Target, the AP complex subunit sigma from Eukaryota: MIRFLLIQNKLGRTRLAKYFVHYDADQRHQLEKEVHRLVIGRNVKQTNFIEFRSHKIIYRRYAGLYFTICCDLNDNELAMLEAIHLFVETLNTYFETVCELNLIFDFHKVNLICDEVFLAGEIQETSKEVIINHVSQIDKF

Starting binder: PDPDDELFLDVVEEFEDMDEDVYRRFFRRNPYIRQRMKRIAREYIARHPGEVNDDIRELAELLENA

Folding the sequences together gives this model.
Amino acid sequence: MIRFLLIQNKLGRTRLAKYFVHYDADQRHQLEKEVHRLVIGRNVKQTNFIEFRSHKIIYRRYAGLYFTICCDLNDNELAMLEAIHLFVETLNTYFETVCELNLIFDFHKVNLICDEVFLAGEIQETSKEVIINHVSQIDKF
Amino acid sequence: PDPDDELFLDVVEEFEDMDEDVYRRFFRRNPYIRQRMKRIAREYIARHPGEVNDDIRELAELLENA
């Protein structure tokens, strides 16, 4: 199962955090620092996954942002990468070229899209069109 | 701390490594946000003249001219 999902900038500031397992505030802070340290140092030729303690970190860099999932060692890395890809592509479609300013000024929408893709540590929705339709309907109210 | 200053510095922090055209496009598409940030940038520079670096100046100029 997915343990947490992060969006961080290159400086390590967390723009979105979803924790599906309980961590106290100090643990969250340390995990966010450690994840940033691990992913910022990698180059484009290296794989998009890292063994981390007794878990795996799967990440993708896009538009100066790092999208990171921490999951169990027996979880499917390719499914996690495809879920990140879907999330990034959905954000990019909804915002017409997503950038970090969307996470600052439109965080509520980013969070709603995140919840459509991921729920309770599981990949929930796999259709970009369904996600965008649901999020757009919330704006009507 | 002033929440407007914190917001402005947050936006400045990302501006250093972002494509200026992305910032221009965002503010052109969001004129209310642009006006808010323009006011905040002017007030920050007035209150903190010794803390104005090149990124703050460039972002403030972008907000004025976007």

Nothing here is measured in an experiment: all structures and effects on binding are computational predictions.

## Mutant 1

Q: What does L7K do in the binder's first helix?

A: The mutant is inferior by the score, so the starting design remains the baseline. Binder Leu7 packs against target Phe105, whereas with lysine the complex cannot be modelled with confidence. A charged side chain probably makes a poor partner for this hydrophobic ring.

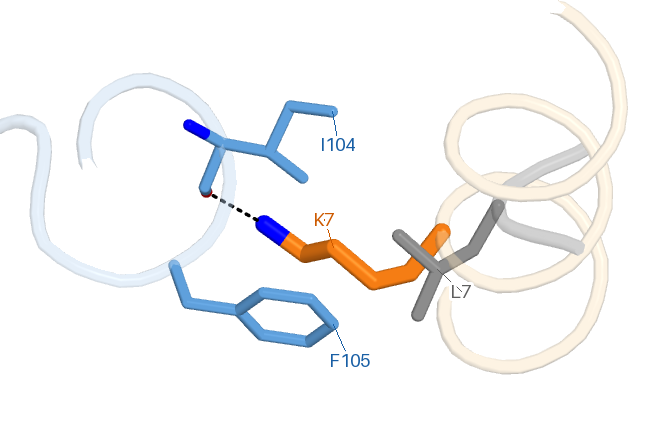
L7K beside target Ile104 and Phe105, with the old side chain gray, the new one orange and target residues blue. These views use one predicted model apiece and draw its polar contacts as dashes; some don't hold up in repeat predictions, and the text doesn't count them.

## Mutant 2

Q: How does E14K, a charge reversal in the first helix, fare?

A: By the score it is inferior, and it is dropped. Binder Glu14 hydrogen-bonds to target Asn9 and lies against target Glu100, a like charge. Lysine still touches Glu100 but loses Asn9 and approaches the target's positive Arg13 and Arg15, apparently trading one repulsion for another. Binder Asp17 also loses its salt bridge to target Lys10.

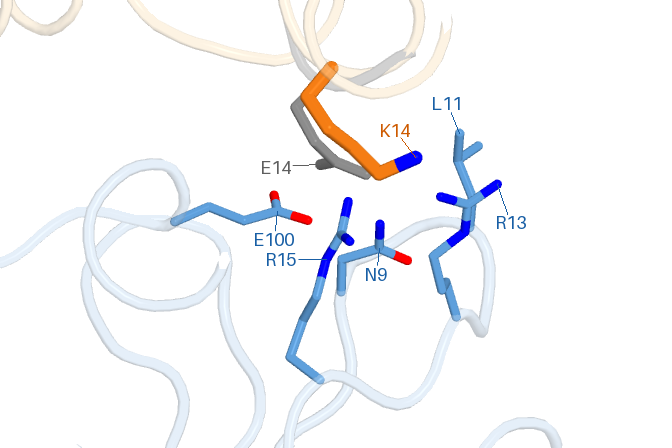
E14K among target Asn9, Arg13, Arg15 and Glu100.

## Mutant 3

Q: What happens with E14A at the same position?

A: This mutant is superior by the score and becomes the baseline. Alanine gives up the hydrogen bond to target Asn9 but still packs against target Glu100. With both charges nearby on the target, a small neutral side chain probably avoids the repulsion that glutamate and lysine each meet.

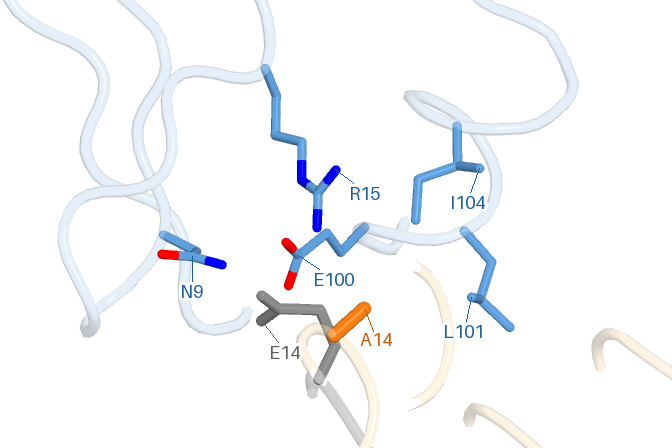
E14A with target Asn9, Arg15 and Glu100.

## Mutant 4

Q: F26Y adds a hydroxyl in the binder's second helix; what follows?

A: The score is about level with the baseline's, and the edit is not kept. Binder Phe26 touches target Cys99, Leu101, Asn102 and Phe105. Tyrosine retains Leu101 and Phe105 and hydrogen-bonds to target Asp106, which may offset the lost packing.

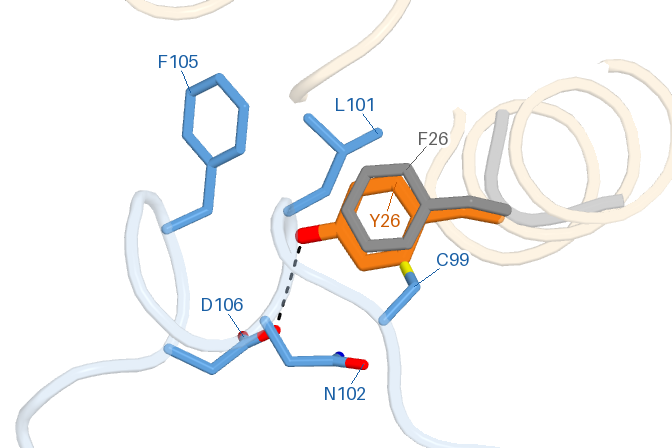
F26Y with target Cys99, Leu101, Asn102, Phe105 and Asp106.

## Mutant 5

Q: What comes of D17G, which removes a side chain from the first helix?

A: The two designs are comparable by the score, so the baseline stays. Binder Asp17 rests against target Lys10, which glycine only grazes. That contact seems to contribute little.

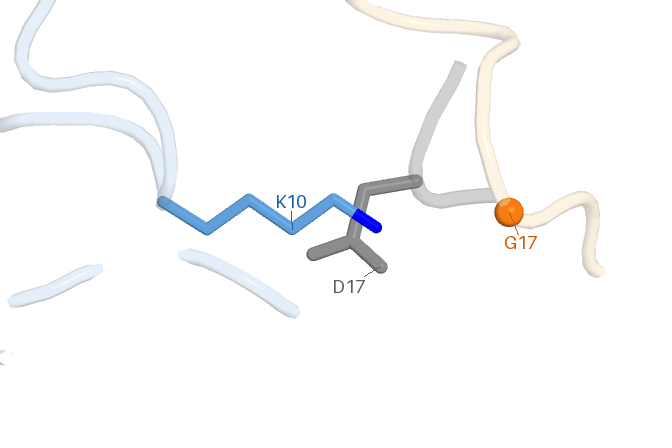
D17G next to target Lys10.

## Mutant 6

Q: How does Y23H, in the second helix, compare with the baseline?

A: It is roughly equal by the score and is set aside. Histidine packs against target Leu101 as tyrosine does. Binder Met18, in a loop, gains contacts with target Cys99 and Glu100, without evident benefit.

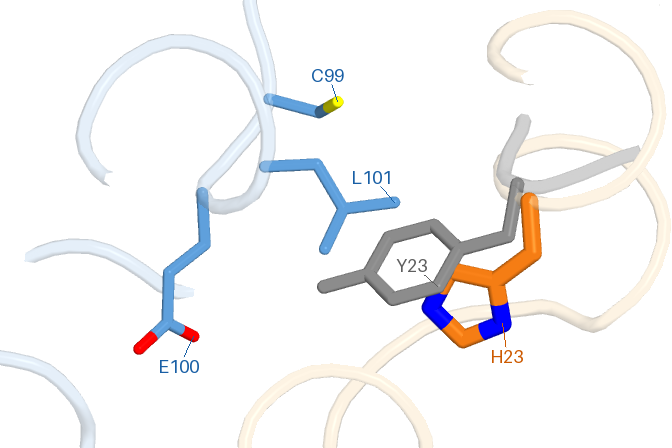
Y23H near target Cys99, Glu100 and Leu101.

## Mutant 7

Q: And what about Y23V?

A: By the score this mutant is superior, making E14A+Y23V the baseline. Valine hardly reaches target Leu101, but binder Met18 now packs against both Leu101 and target Cys99. Removing the ring may let the flexible, hydrophobic methionine settle onto Leu101, a contact it does not gain with histidine at position 23.

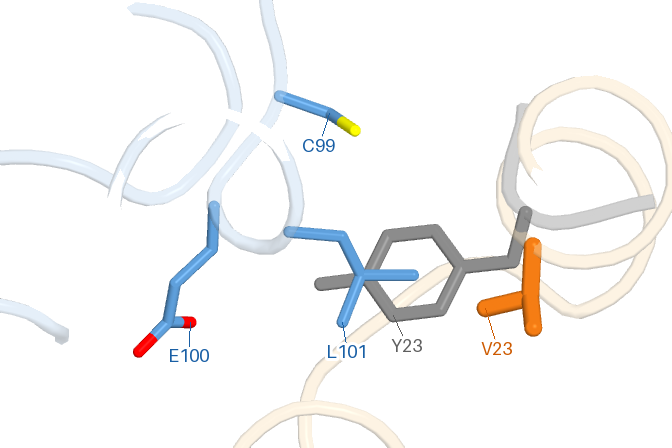
Y23V near target Cys99, Glu100 and Leu101.

## Mutant 8

Q: What is the effect of V11K in the first helix?

A: The mutant is far inferior by the score and is discarded. Binder Val11 lies against target Phe105, and with lysine no reliable binding arrangement emerges. As at binder position 7, the likely cause is a charge forced onto a hydrophobic surface.

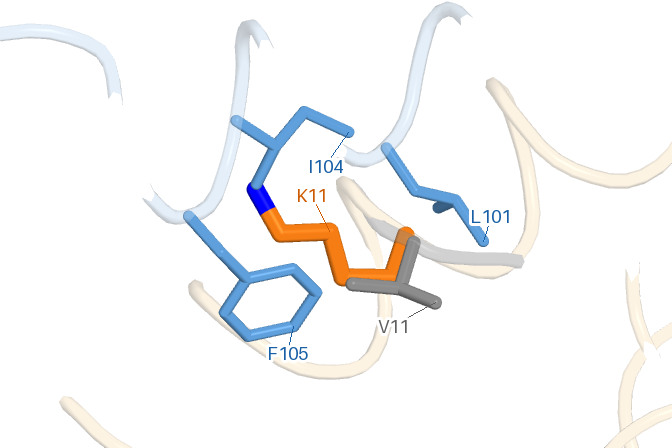
V11K laid onto the earlier design's pose, with target Leu101, Ile104 and Phe105.

## Mutant 9

Q: How does D17G fare now that the baseline carries Y23V?

A: Again the score hardly moves, and aspartate stays. Glycine loses most of the contact that binder Asp17 makes with target Lys10, so this interaction looks dispensable in both backgrounds.

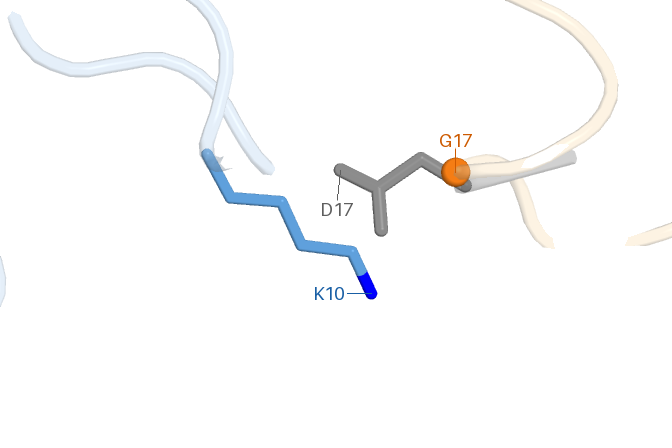
D17G beside target Lys10.

## Mutant 10

Q: What does F26Y do on this baseline?

A: It comes out about even by the score and is not adopted. Tyrosine again exchanges contacts with target Cys99 and Asn102 for a hydrogen bond to target Asp106, while keeping the target's Leu101 and Phe105. Binder Val11 also picks up target Ile104. Either aromatic ring appears to serve.

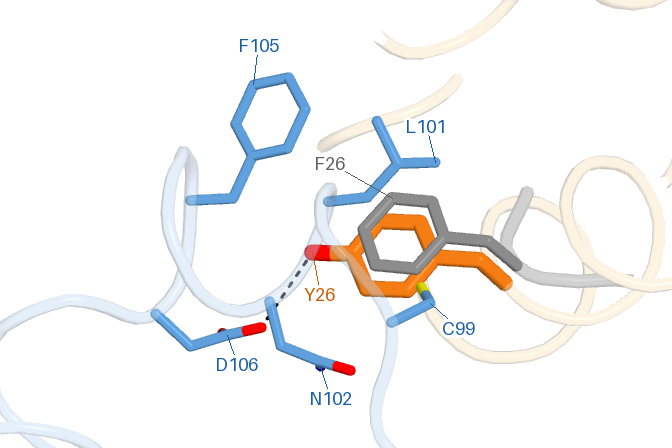
F26Y among target Cys99, Leu101, Asn102, Phe105 and Asp106.

## Mutant 11

Q: What follows from H48N, in a binder loop?

A: The mutant is on a par with the baseline by the score and is left out. Neither histidine nor asparagine makes lasting contact with the target. Binder Phe26 loses touch with target Cys99, a shift with no obvious link to this edit.

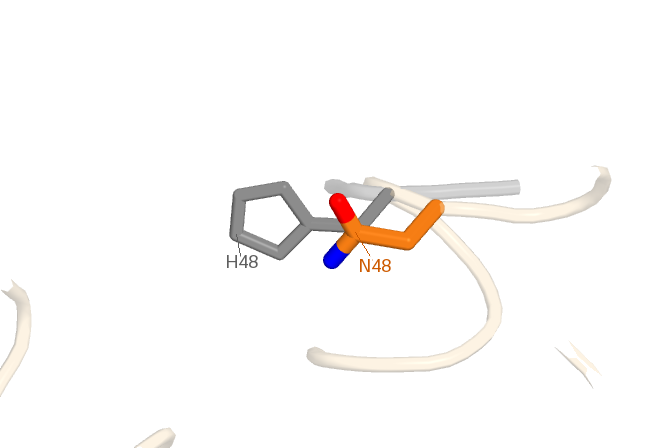
H48N, with no target residue close enough to be drawn.

## Mutant 12

Q: How does Y32R, in the binder's third helix, turn out?

A: The score is much the same, as the baseline is retained. Neither side chain engages the target consistently, which probably explains why a charge can replace the ring here.

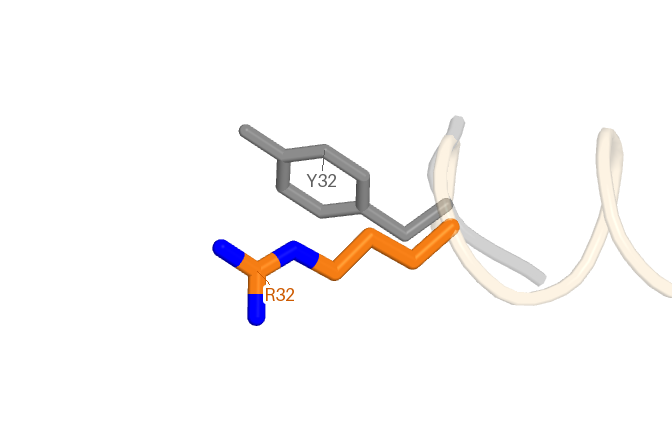
Y32R, with no target residue near enough to show.

## Mutant 13

Q: V22T puts a polar group in the second helix; what is the result?

A: The mutant is neither superior nor inferior by the score, so valine stays. Threonine, similar in shape, preserves the packing against target Cys99. Binder Phe26 loses its own Cys99 contact at no apparent cost.

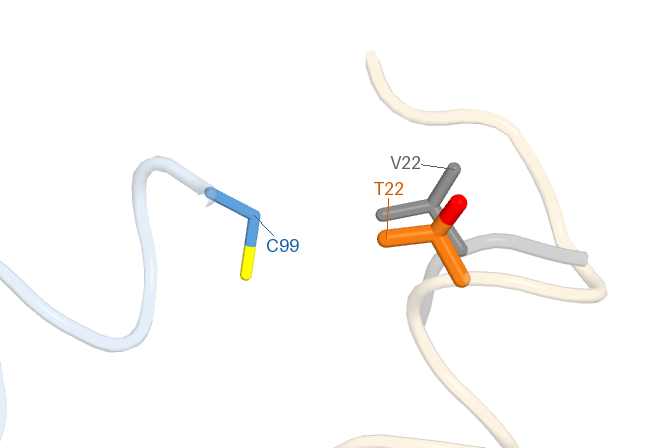
V22T against target Cys99.

## Mutant 14

Q: What does I33L do in the third helix?

A: By the score it about matches the baseline and is not carried forward. Leucine, equally large and similarly hydrophobic, packs against target Phe105 as isoleucine does. Elsewhere, binder Glu13 gains packing with target Arg13, and binder Phe26 loses it with target Cys99.

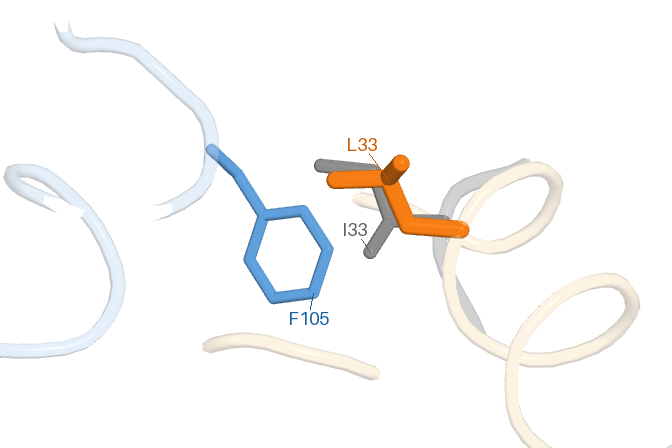
I33L against target Phe105.

## Mutant 15

Q: How does R36H, further along that helix, compare?

A: The score shows no real difference, and the baseline stands. Binder Arg36 only brushes target Phe105 and histidine has no persistent contact, so little seems to be at stake. Contact between binder Phe26 and target Cys99 lapses here too.

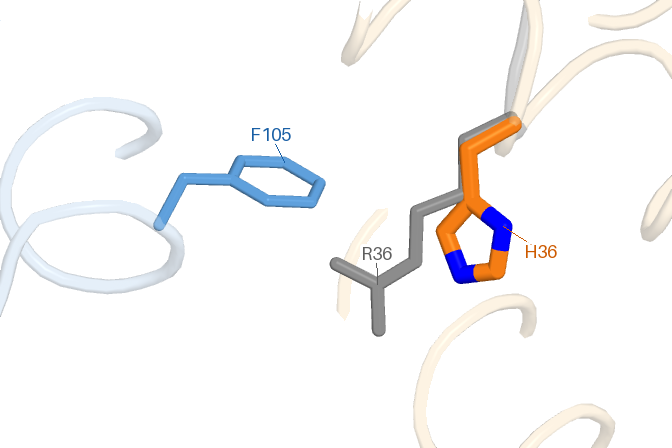
R36H near target Phe105.

## Mutant 16

Q: What happens when V22A shortens a side chain in the second helix?

A: The mutant is about equivalent by the score and is passed over. Alanine loses the contact binder Val22 makes with target Cys99. Together with the threonine result, this suggests that position 22 adds little to predicted binding.

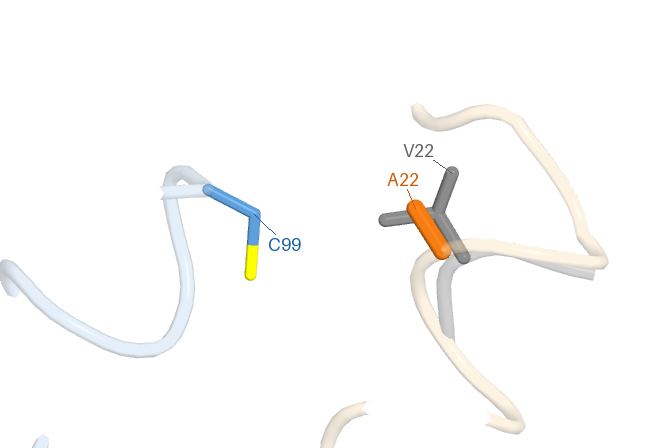
V22A near target Cys99.

## Mutant 17

Q: E13Q removes a charge from the first helix; how does it fare?

A: The score is essentially unchanged, and glutamate is kept. Glutamine still packs against target Leu11 but gives up the salt bridge to target Arg13, while binder Val11 gains contact with target Ile104. The salt bridge appears not to be essential.

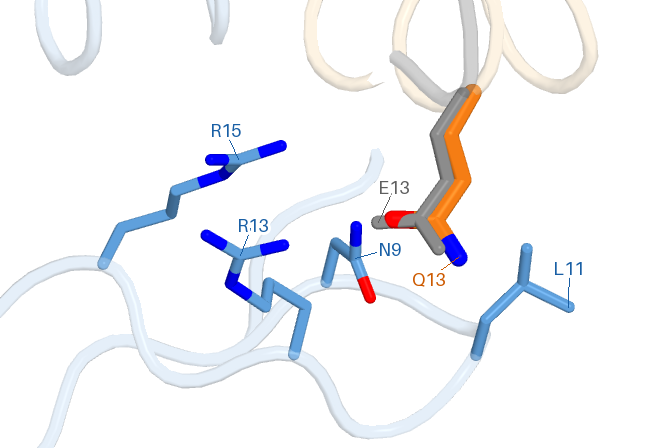
E13Q with target Asn9, Leu11, Arg13 and Arg15.

## Mutant 18

Q: What does A14Y do in the first helix?

A: It is far inferior by the score and is rejected. Binder Ala14 touches only target Glu100, whereas tyrosine also reaches target Cys99 and Leu101. Binder Val11 gains Leu101, but binder Met18 loses both Cys99 and Leu101. The bulky ring probably crowds out the methionine, so extra contacts at one position need not improve the whole interface.

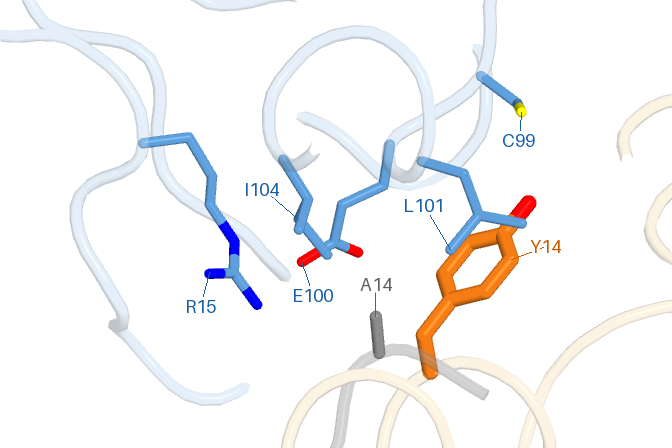
A14Y with target Arg15, Cys99, Glu100, Leu101 and Ile104.

## The resulting design

The best design overall is mutant 7, carrying E14A+Y23V. It is far superior to the start by the score, and its interface is predicted with confidence.

Final binder: PDPDDELFLDVVEAFEDMDEDVVRRFFRRNPYIRQRMKRIAREYIARHPGEVNDDIRELAELLENA

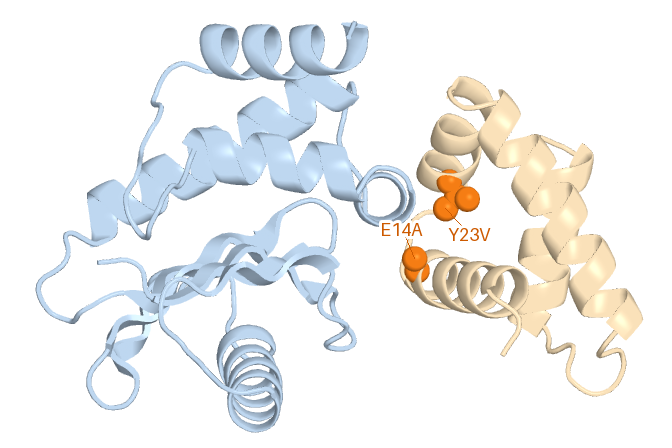
The whole final complex, with the target pale blue, the binder pale orange and the side chains that differ from the start as orange spheres.

## What this target wants

The predictions favor hydrophobic cover over target Leu101 and Phe105. Binder Leu7, Val11, Ile33 and Met37 meet Phe105, binder Met18 and Phe27 meet Leu101, and binder Phe26 spans both. Tyrosine is tolerated at binder position 26 and leucine at 33; positions 18, 27 and 37 are not tested.

At binder position 14, between opposite target charges, small and neutral alanine does best. At position 23, valine is preferred to either ring tried, probably because it lets binder Met18 reach target Leu101.

The surrounding contacts look more forgiving, since binder positions 13, 17 and 22 can each lose one with little predicted effect. The salt bridge from binder Asp10 to target Arg15 and the hydrogen bond from binder Arg29 to the backbone of target Glu96 remain, though no mutant probes them. What the predictions disfavor is lysine at binder positions 7 and 11, and either charge or a bulky ring at position 14.